The binder covers a mostly helical patch on a Mycolicibacterium response regulator receiver and ANTAR domain protein, where small alanines lie among charged and polar side chains.

The target sequence: MHAPLHPDLLSRRSIDVAVGILMALRRCSEDQAFAEIAAAAHRMGLPLGEVTRALIAVADAHSGHTSHRDEALRIWGELFSEHPRR

The starting nanobody: EVQLLESGGGEVQPGGSLRLSCAASGFDFSSSAMSWYRQAPGKQREWVSTIVPDHAAFYAESVKGRFTISRDNAKNTLYLQMSSLRAEDTAVYYCAKGKFTADSFTEDDVDYWGQGTLVTVKP

Predicted starting complex, target first:
């Protein structure tokens, strides 16, 4: 395992997890999922790592407080509804 | 109403370049995310690129470094500059407008489609 020294630094693992979450929920390609996350980071003016952790926090019903969780809920919260339709 | 008209398709040699245009009307172009999609024969339509209103651009990995999306808000026109074209780029290319609140990174977020323009990269 080669975890970064600081948990807020950009991490391959959290990017991969966030991309996987969106691929499953939107049934889209890896490129589309990554582009959506990158566009959200651009719009928020935040590093990619912070946005990926916020998305993961929304997906993890048991996660504690994390930065920007409310904004990630606004962007992606509907994808985690009890009865998603496609 | 909303209209999207693509042009600029044609035949090119491998390694060649083309510039696609999409003339847009019937909506506030400058406030909309705009995308290019493409569909090769026998395949599902795939996302190529999106440009958001503040001109930030996003690309599928298969086209990064070779394609450049741009917009001219004064002319209500979306562009795709394609270079280093390969046989795998052969497809009908579609201009796409995202829904009012969406960025059109997936087909579910696309509001309107153009009719498409054919790009053929000859062997």
């Amino acid at each position: 395992m080669h975890a970064p020294l600081h948990p807020d630094l950009l991490s391959r693992r959290s990017i991969d997890v966030a991309v996987g979450i969106l691929m499953a929920l939107r049934r889209c390609s890896e490129d589309q999922a990554f582009a959506e996350i990158a566009a959200a980071a651009h719009r928020m003016g935040l590093p990619l790592g912070e946005v990926t952790r916020a998305l993961i926090a929304v997906a993890d019903a048991h996660s504690g407080h994390t930065s920007h969780r409310d904004e990630a809920l606004r962007i992606w919260g509907e994808l985690f509804s009890e009865h998603p339709r496609r | 109403e909303v209209q999207l008209l693509e042009s600029g398709g044609g035949e090119v040699q491998p390694g060649g370049s083309l510039r696609l245009s999409c003339a847009a009307s019937g909506f506030d172009f400058s406030s909309s995310a705009m995308s290019w999609y493409r569909q090769a024969p026998g395949k599902q339509r795939e996302w190529v690129s999106t440009i958001v209103p503040d001109h930030a651009a996003f690309y599928a990995e298969s086209v990064k470094g070779r394609f450049t999306i741009s917009r001219d808000n004064a002319k209500n026109t979306l562009y795709l500059q394609m270079s280093s074209l390969r046989a795998e780029d052969t497809a009908v290319y579609y201009c796409a407008k995202g829904k009012f609140t969406a960025d059109s990174f997936t087909e579910d977020d696309v509001d309107y489609w153009g009719q498409g323009t054919l790009v053929t990269v000859k062997p």

Every structure here is a computed model, and every binding outcome is a prediction rather than a measurement. Numbering runs sequentially along each chain, not by an antibody scheme, and residues belong to the binder unless marked as the target's. Each variant is built on the best design so far, which changes only when beaten.

Problem: Does Asp108Tyr, in the CDR3 loop, bring stronger predicted binding than the starting design?

Solution: No, predicted binding weakens. Neither design docks convincingly, so there are no reliable contacts to explain why.

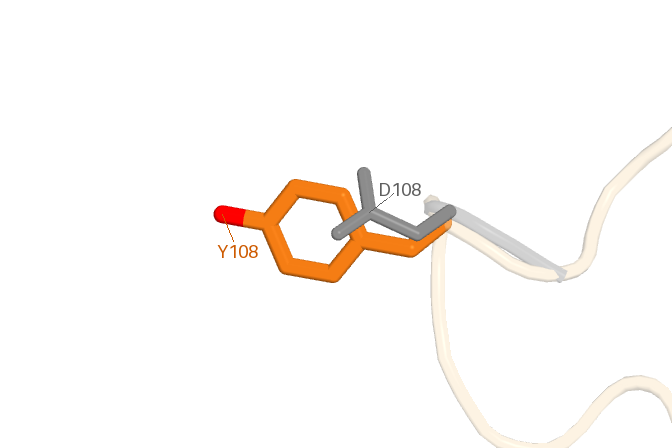
Asp108Tyr, with the old binder laid onto the new pose: old side chain gray, new one orange, and target residues blue when near enough to draw, as none is here. Dashes in these pictures mark polar contacts in a single prediction; the text goes by what most predictions agree on, which may be fewer bonds.

Problem: I need a binder at least as good as the start. Does Val52Leu, in CDR2, clear that bar?

Solution: Yes, it is predicted to surpass it by far and becomes the best design so far. The previously unplaced binder now settles on the target, with Leu52 grazing target His42. Leucine's extra carbon may supply useful reach, though so light a contact hardly explains the whole gain.

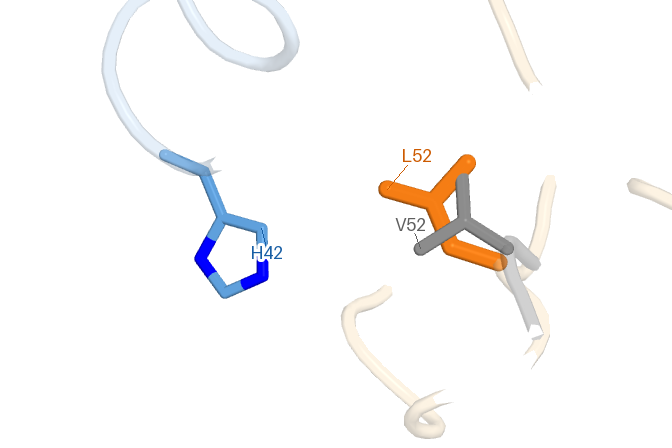
Val52Leu beside target His42.

Problem: Which direction does predicted binding move with Asp109Asn in CDR3?

Solution: Downward. Asp109 has no lasting contact, while Asn109 just brushes target Arg26. Removing a negative charge near an arginine might cost some attraction in this setting.

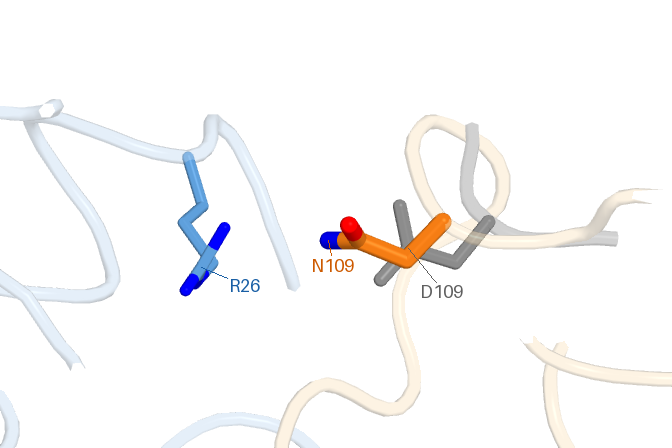
Asp109Asn beside target Arg26.

Problem: How would binding shift with Ala56Thr/Phe58Asn/Phe105Leu, spanning CDR2 and CDR3?

Solution: It would likely weaken greatly. Beforehand, Ala56 rests against target His42, Phe58 covers target Ala38 and Ala39, and Phe105 lies over target Ala35, Glu36 and Ala39. Afterward, the binder has no dependable placement. Stripping two rings from the alanines is a plausible cause, but the three mutations cannot be separated here.

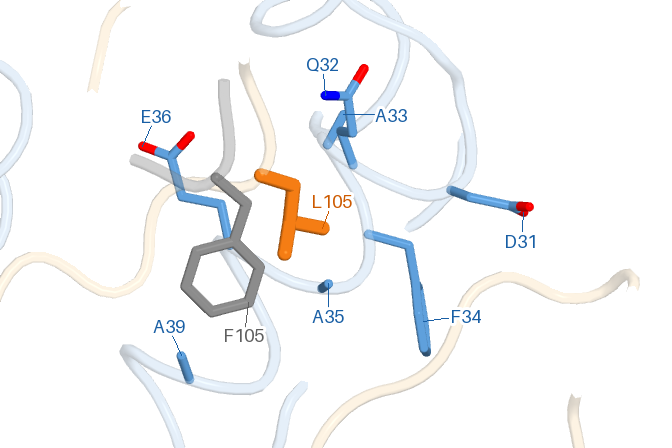
Phe105Leu, laid onto the earlier design's pose, with target residues including Gln32, Ala35, Glu36 and Ala39.

Problem: Would one expect Ser104Gly, in CDR3, to bind less well than the best design so far?

Solution: Yes, much weaker binding is expected. Ser104 has no consistent target contact, yet with glycine the docking becomes uncertain. Glycine's flexibility may loosen the loop that presents Phe105.

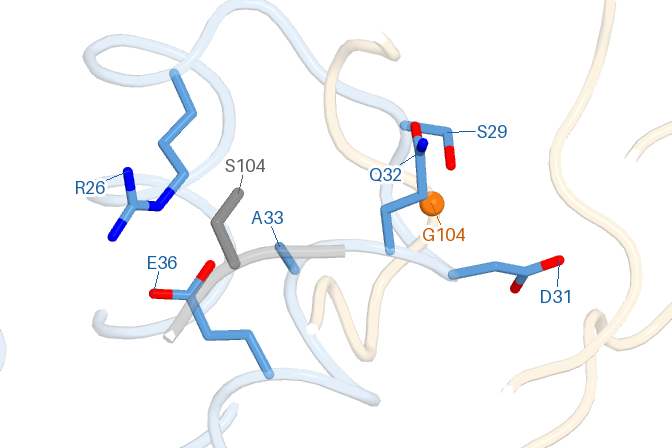
Ser104Gly, laid onto the earlier design's pose, with target residues including Arg26, Gln32 and Glu36.

Problem: Does His55Gly/Phe100Thr/Asp109Asn, across CDR2 and CDR3, bring stronger binding?

Solution: Yes, stronger binding is predicted, and all three mutations carry forward. None of these positions holds a stable contact before or after, and Phe105 loses touch with target Glu36, so contacts leave the gain unexplained. Asp109Asn alone was unfavorable, which suggests that its companions either outweigh it or change its effect.

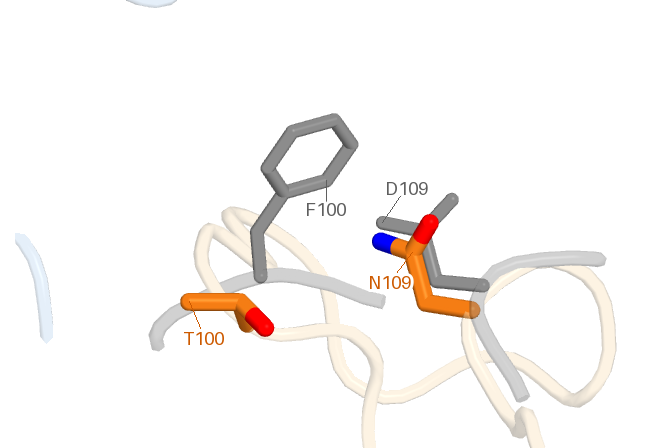
Asp109Asn and Phe100Thr, with no target residue near enough to draw.

Problem: I need to at least match the best design so far. Does Asp28Thr, in CDR1, manage that?

Solution: Yes, its predicted binding is about equal, so Asp28 stays. Neither side chain engages the target. Elsewhere, the salt bridge from Asp103 to target Arg43 disappears without evident cost.

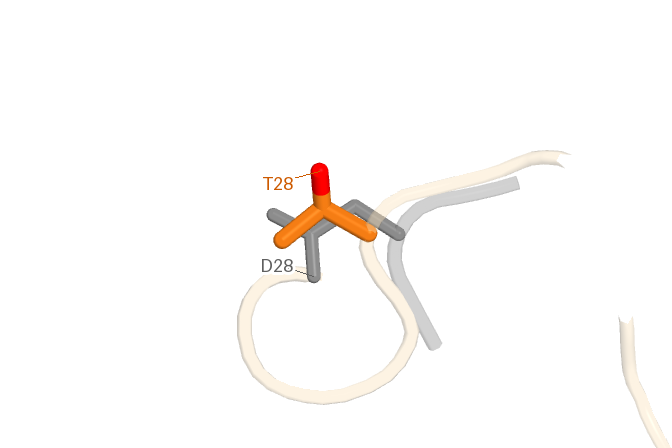
Asp28Thr, with no target residue near enough to draw.

Problem: Which way does predicted binding move with Phe58Met in CDR2?

Solution: Downward. Phenylalanine covers target Ala38 and Ala39, whereas methionine lies against target Ala35 and Ala39. Phe105 also regains target Glu36. Alanines leave a helix surface shallow, and a broad, rigid ring probably covers it better than a flexible chain.

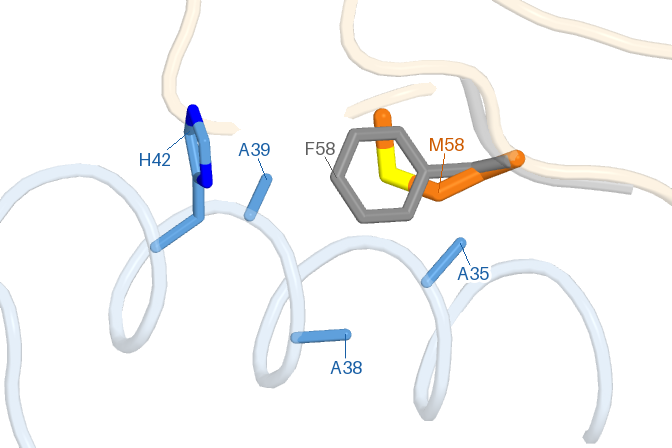
Phe58Met with target Ala35, Ala38, Ala39 and His42.

Problem: How would binding shift if the binder took on Phe58Tyr/Asp103Ser/Phe105Tyr?

Solution: It would likely weaken sharply, and the model no longer finds a convincing arrangement. Both rings over the target alanines gain hydroxyls, which are costly to bury without a partner, and CDR3 loses the charge that pairs with target Arg43. Any of these could contribute.

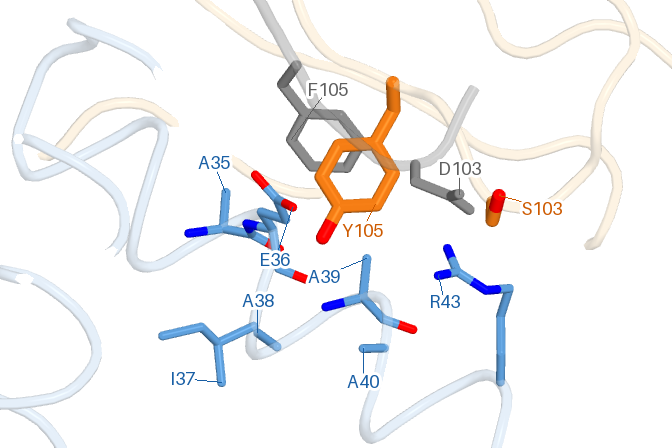
Phe105Tyr and Asp103Ser, laid onto the earlier design's pose, with target residues including Ala35, Glu36, Ala39 and Arg43.

Problem: Would one anticipate weaker binding from Phe105Leu alone?

Solution: Yes, far weaker binding is predicted. Leucine keeps the backbone hydrogen bond to target Gln32 and still meets target Ala35, but trades target Ala39 for Glu36. Ser104 leaves target Arg26 to hydrogen-bond with that glutamate, while Tyr37 and Thr106 pick up target Gln32. These additions apparently cannot replace a ring spanning both alanines.

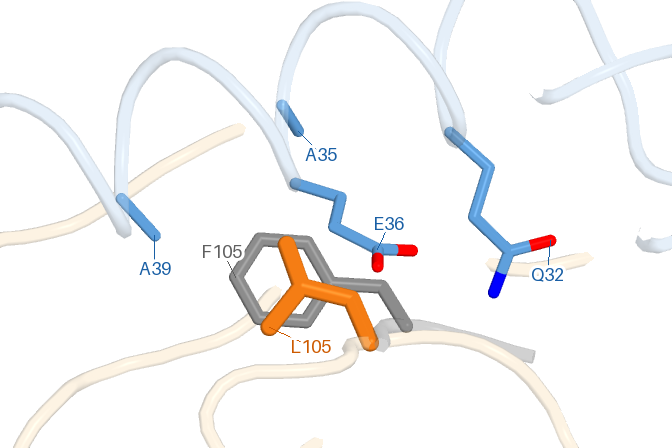
Phe105Leu with target Gln32, Ala35, Glu36 and Ala39.

Problem: Does Ala56Gln, in CDR2, strengthen binding?

Solution: No, predicted binding weakens. Both residues lean on target His42, so the longer side chain gains no new partner. The bridge from Asp103 to target Arg43 is lost, but Asp28Thr lost it harmlessly, so glutamine's bulk or polarity may matter more.

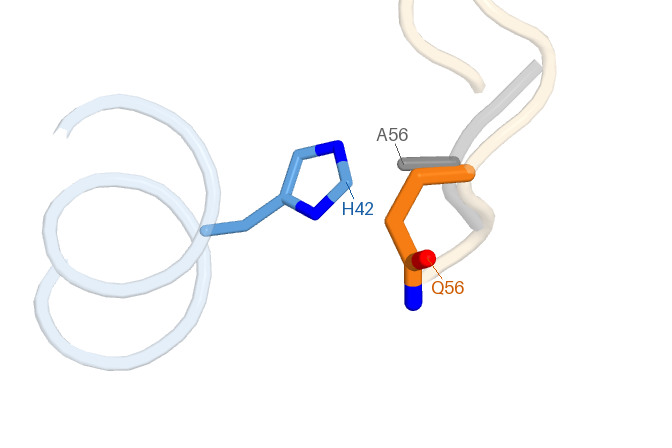
Ala56Gln beside target His42.

Problem: I need something no worse than the best design so far. Does Phe58Tyr/Ser104Phe/Phe105Leu qualify?

Solution: No, it is predicted to fall far short. Tyr58 covers target Ala35, Ala38 and Ala39, and position 104 moves from target Arg26 onto target Ala35, Glu36 and Ala39. Leu105 retains only its backbone bond to target Gln32. Thr106 swaps target Cys28 for Gln32, Tyr37 bonds to that glutamine, and Asp108 pairs with target Arg26. CDR3 seems to rearrange, and its new contacts do not rescue a variant carrying the already costly Phe105Leu.

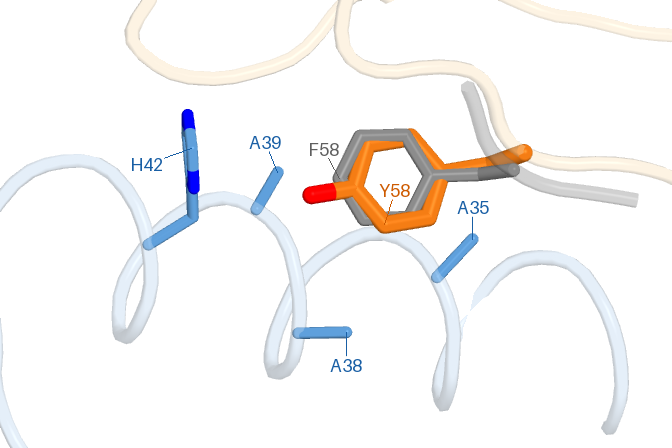
Phe58Tyr with target Ala35, Ala38, Ala39 and His42.

Problem: Which direction does predicted binding move with Ser104Pro?

Solution: Upward, making this the best design so far. Proline gives up serine's contact with target Arg26 and makes no lasting one itself, while neighboring Phe105 recovers target Glu36. Proline restricts the backbone and may hold that ring in place, an interpretation that also fits the poor result with glycine.

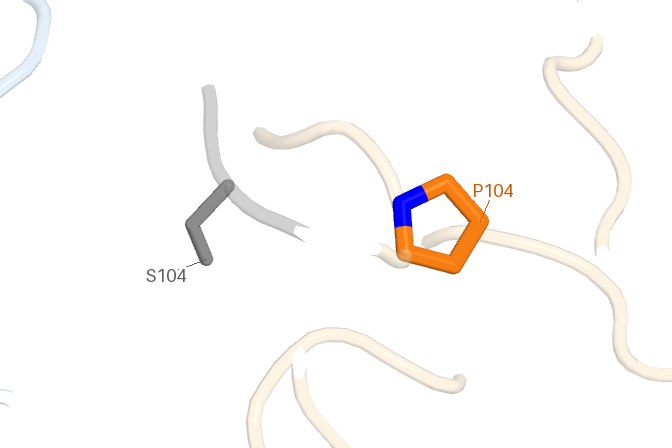
Ser104Pro, with the old binder laid onto the new pose and no target residue near enough to draw.

Problem: How would binding respond to Leu52Lys/Phe58Asn/Asp103Gly?

Solution: It would likely drop steeply. In the best design so far, Leu52 nestles against target His42 and Arg43, Phe58 covers the alanines, and Asp103 pairs with target Arg43. The variant cannot be placed reliably. Adding a positive charge and removing a negative one near that arginine may hurt, as may losing the ring.

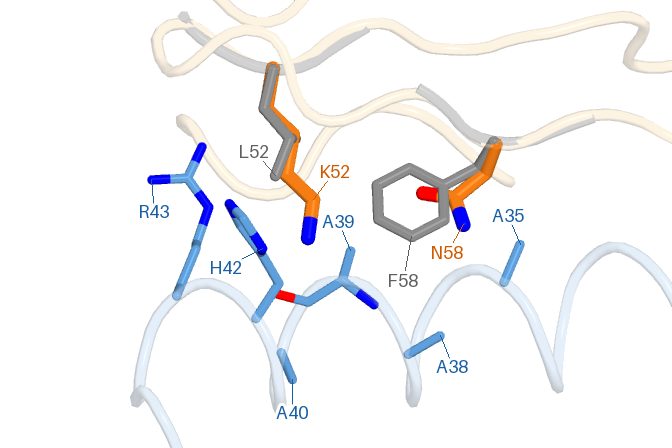
Phe58Asn and Leu52Lys, laid onto the earlier design's pose, with target residues including Ala38, Ala39, His42 and Arg43.

Problem: Would one expect Leu52Trp to bind less well than the best design so far?

Solution: Yes, far weaker binding is expected. Leucine's fit against target His42 and Arg43 gives way to uncertain docking. Tryptophan is also hydrophobic, but probably too bulky for this spot.

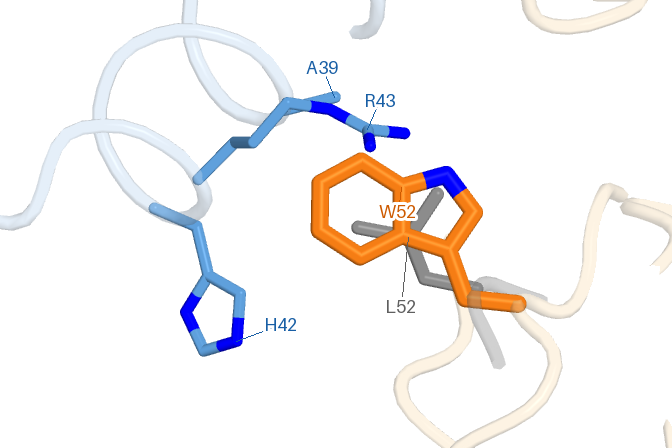
Leu52Trp with target Ala39, His42 and Arg43.

Problem: Does Leu52Glu bring stronger binding?

Solution: No, predicted binding weakens. Glutamate forms a salt bridge with target Arg43 but gives up leucine's packing against that residue and target His42. A charge pair must pay for shedding water, and here it seems worth less than the nonpolar fit.

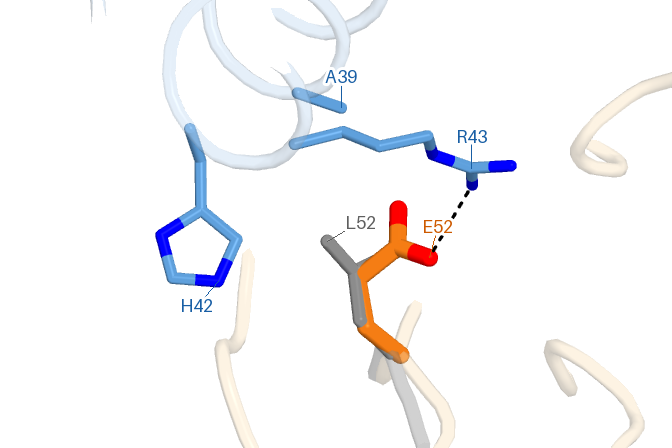
Leu52Glu with target Ala39, His42 and Arg43.

Problem: I need a binder that at least equals the best design so far. Does Leu52Phe/Pro53Asn/Asp103Ile clear that bar?

Solution: No, it is predicted to miss by a wide margin, with no trustworthy docking. All three original residues meet target Arg43: Leu52 by packing, Pro53 glancingly, and Asp103 through its charge. Disturbing them together may leave the arginine poorly accommodated, though no single mutation can be blamed.

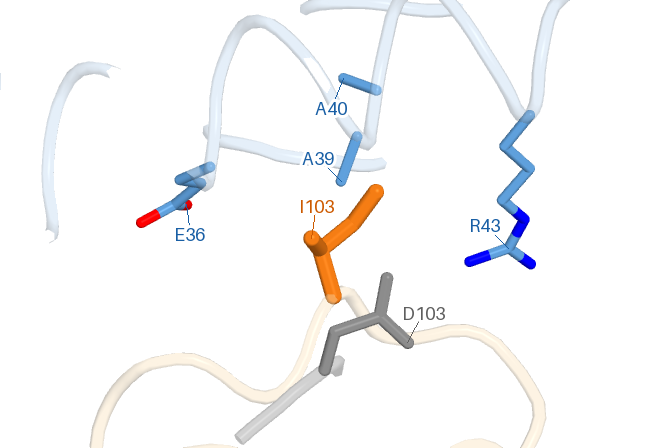
Asp103Ile with target Glu36, Ala39, Ala40 and Arg43.

Problem: Which way does predicted binding go with Ala33Gln/Phe105Leu/Asn109Asp, in CDR1 and CDR3?

Solution: Steeply downward. Positions 33 and 109 lose faint contacts with target Arg43 and Arg26, respectively. Leu105 keeps target Ala35 and Glu36 but loses target Ala39 and the backbone bond to target Gln32. Its earlier showing alone makes Phe105Leu the likeliest contributor.

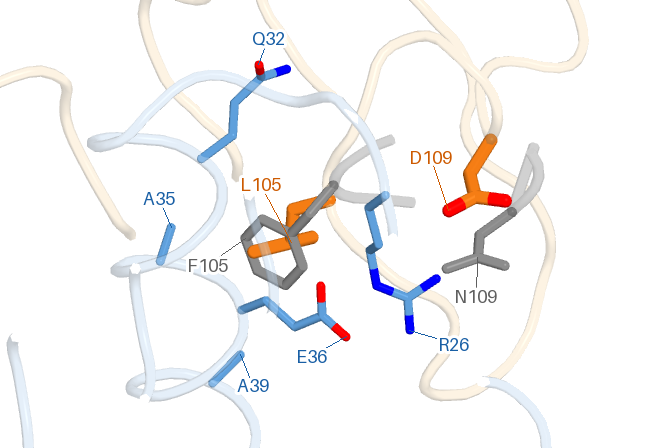
Phe105Leu and Asn109Asp with target Arg26, Gln32, Ala35, Glu36 and Ala39.

Problem: How would binding shift with Thr106Gln in CDR3?

Solution: It would probably stay about level, so Thr106 remains. Glutamine preserves threonine's packing against target Arg26 and Cys28 and adds a hydrogen bond to target Glu36. That bond may do little more than replace bonds to water.

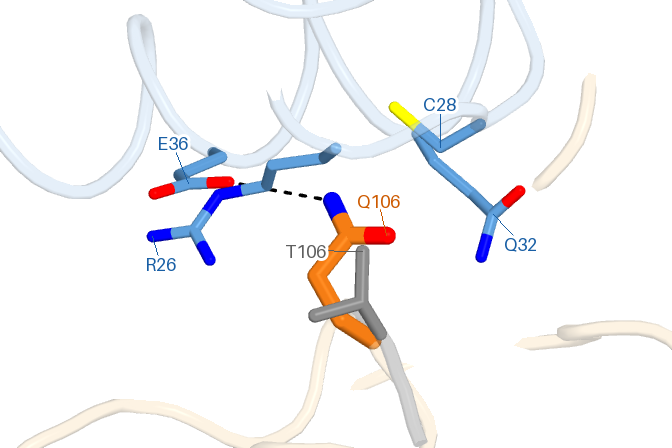
Thr106Gln with target Arg26, Cys28, Gln32 and Glu36.

The best design overall is Val52Leu/His55Gly/Phe100Thr/Ser104Pro/Asp109Asn. It is predicted to bind far better than the start, with moderate confidence in its modeled interface.

Its sequence: EVQLLESGGGEVQPGGSLRLSCAASGFDFSSSAMSWYRQAPGKQREWVSTILPDGAAFYAESVKGRFTISRDNAKNTLYLQMSSLRAEDTAVYYCAKGKTTADPFTEDNVDYWGQGTLVTVKP

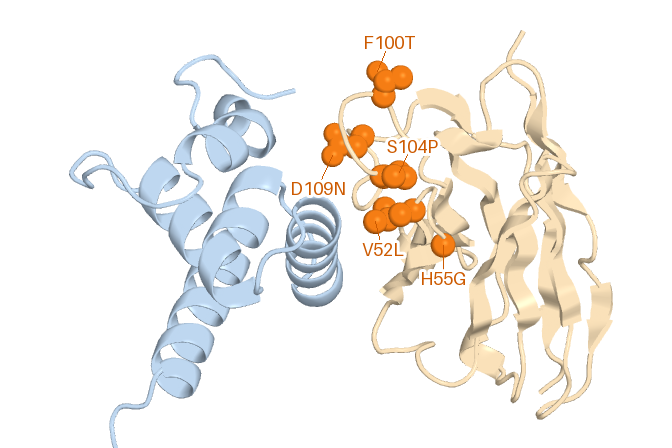
The final complex, with the target pale blue, the binder pale orange, and side chains that differ from the start as orange spheres.

For this target, the predictions favor phenylalanines at 58 and 105 covering target Ala35, Ala38 and Ala39, with the backbone at 105 bonded to target Gln32. Beside target His42 and Arg43, they favor a medium-sized nonpolar leucine at 52 and a small alanine at 56. Proline does best at 104, probably by shaping the loop.

Around this center, framework Trp47 rests on target Asp31, Gln32 and Ala35, and Glu61 makes a backbone hydrogen bond to target Asp31 despite their like charges. Asp54 hydrogen-bonds to target His42. None of these three is varied here. Asp103 pairs with target Arg43, though that bridge may be dispensable, and either threonine or glutamine serves at 106.

The predictions argue against glycine at 104, glutamine at 56, valine, tryptophan or glutamate at 52, and exchanging either central ring for a nonaromatic side chain. In these models, a new hydrogen bond or salt bridge does not make up for lost nonpolar fit.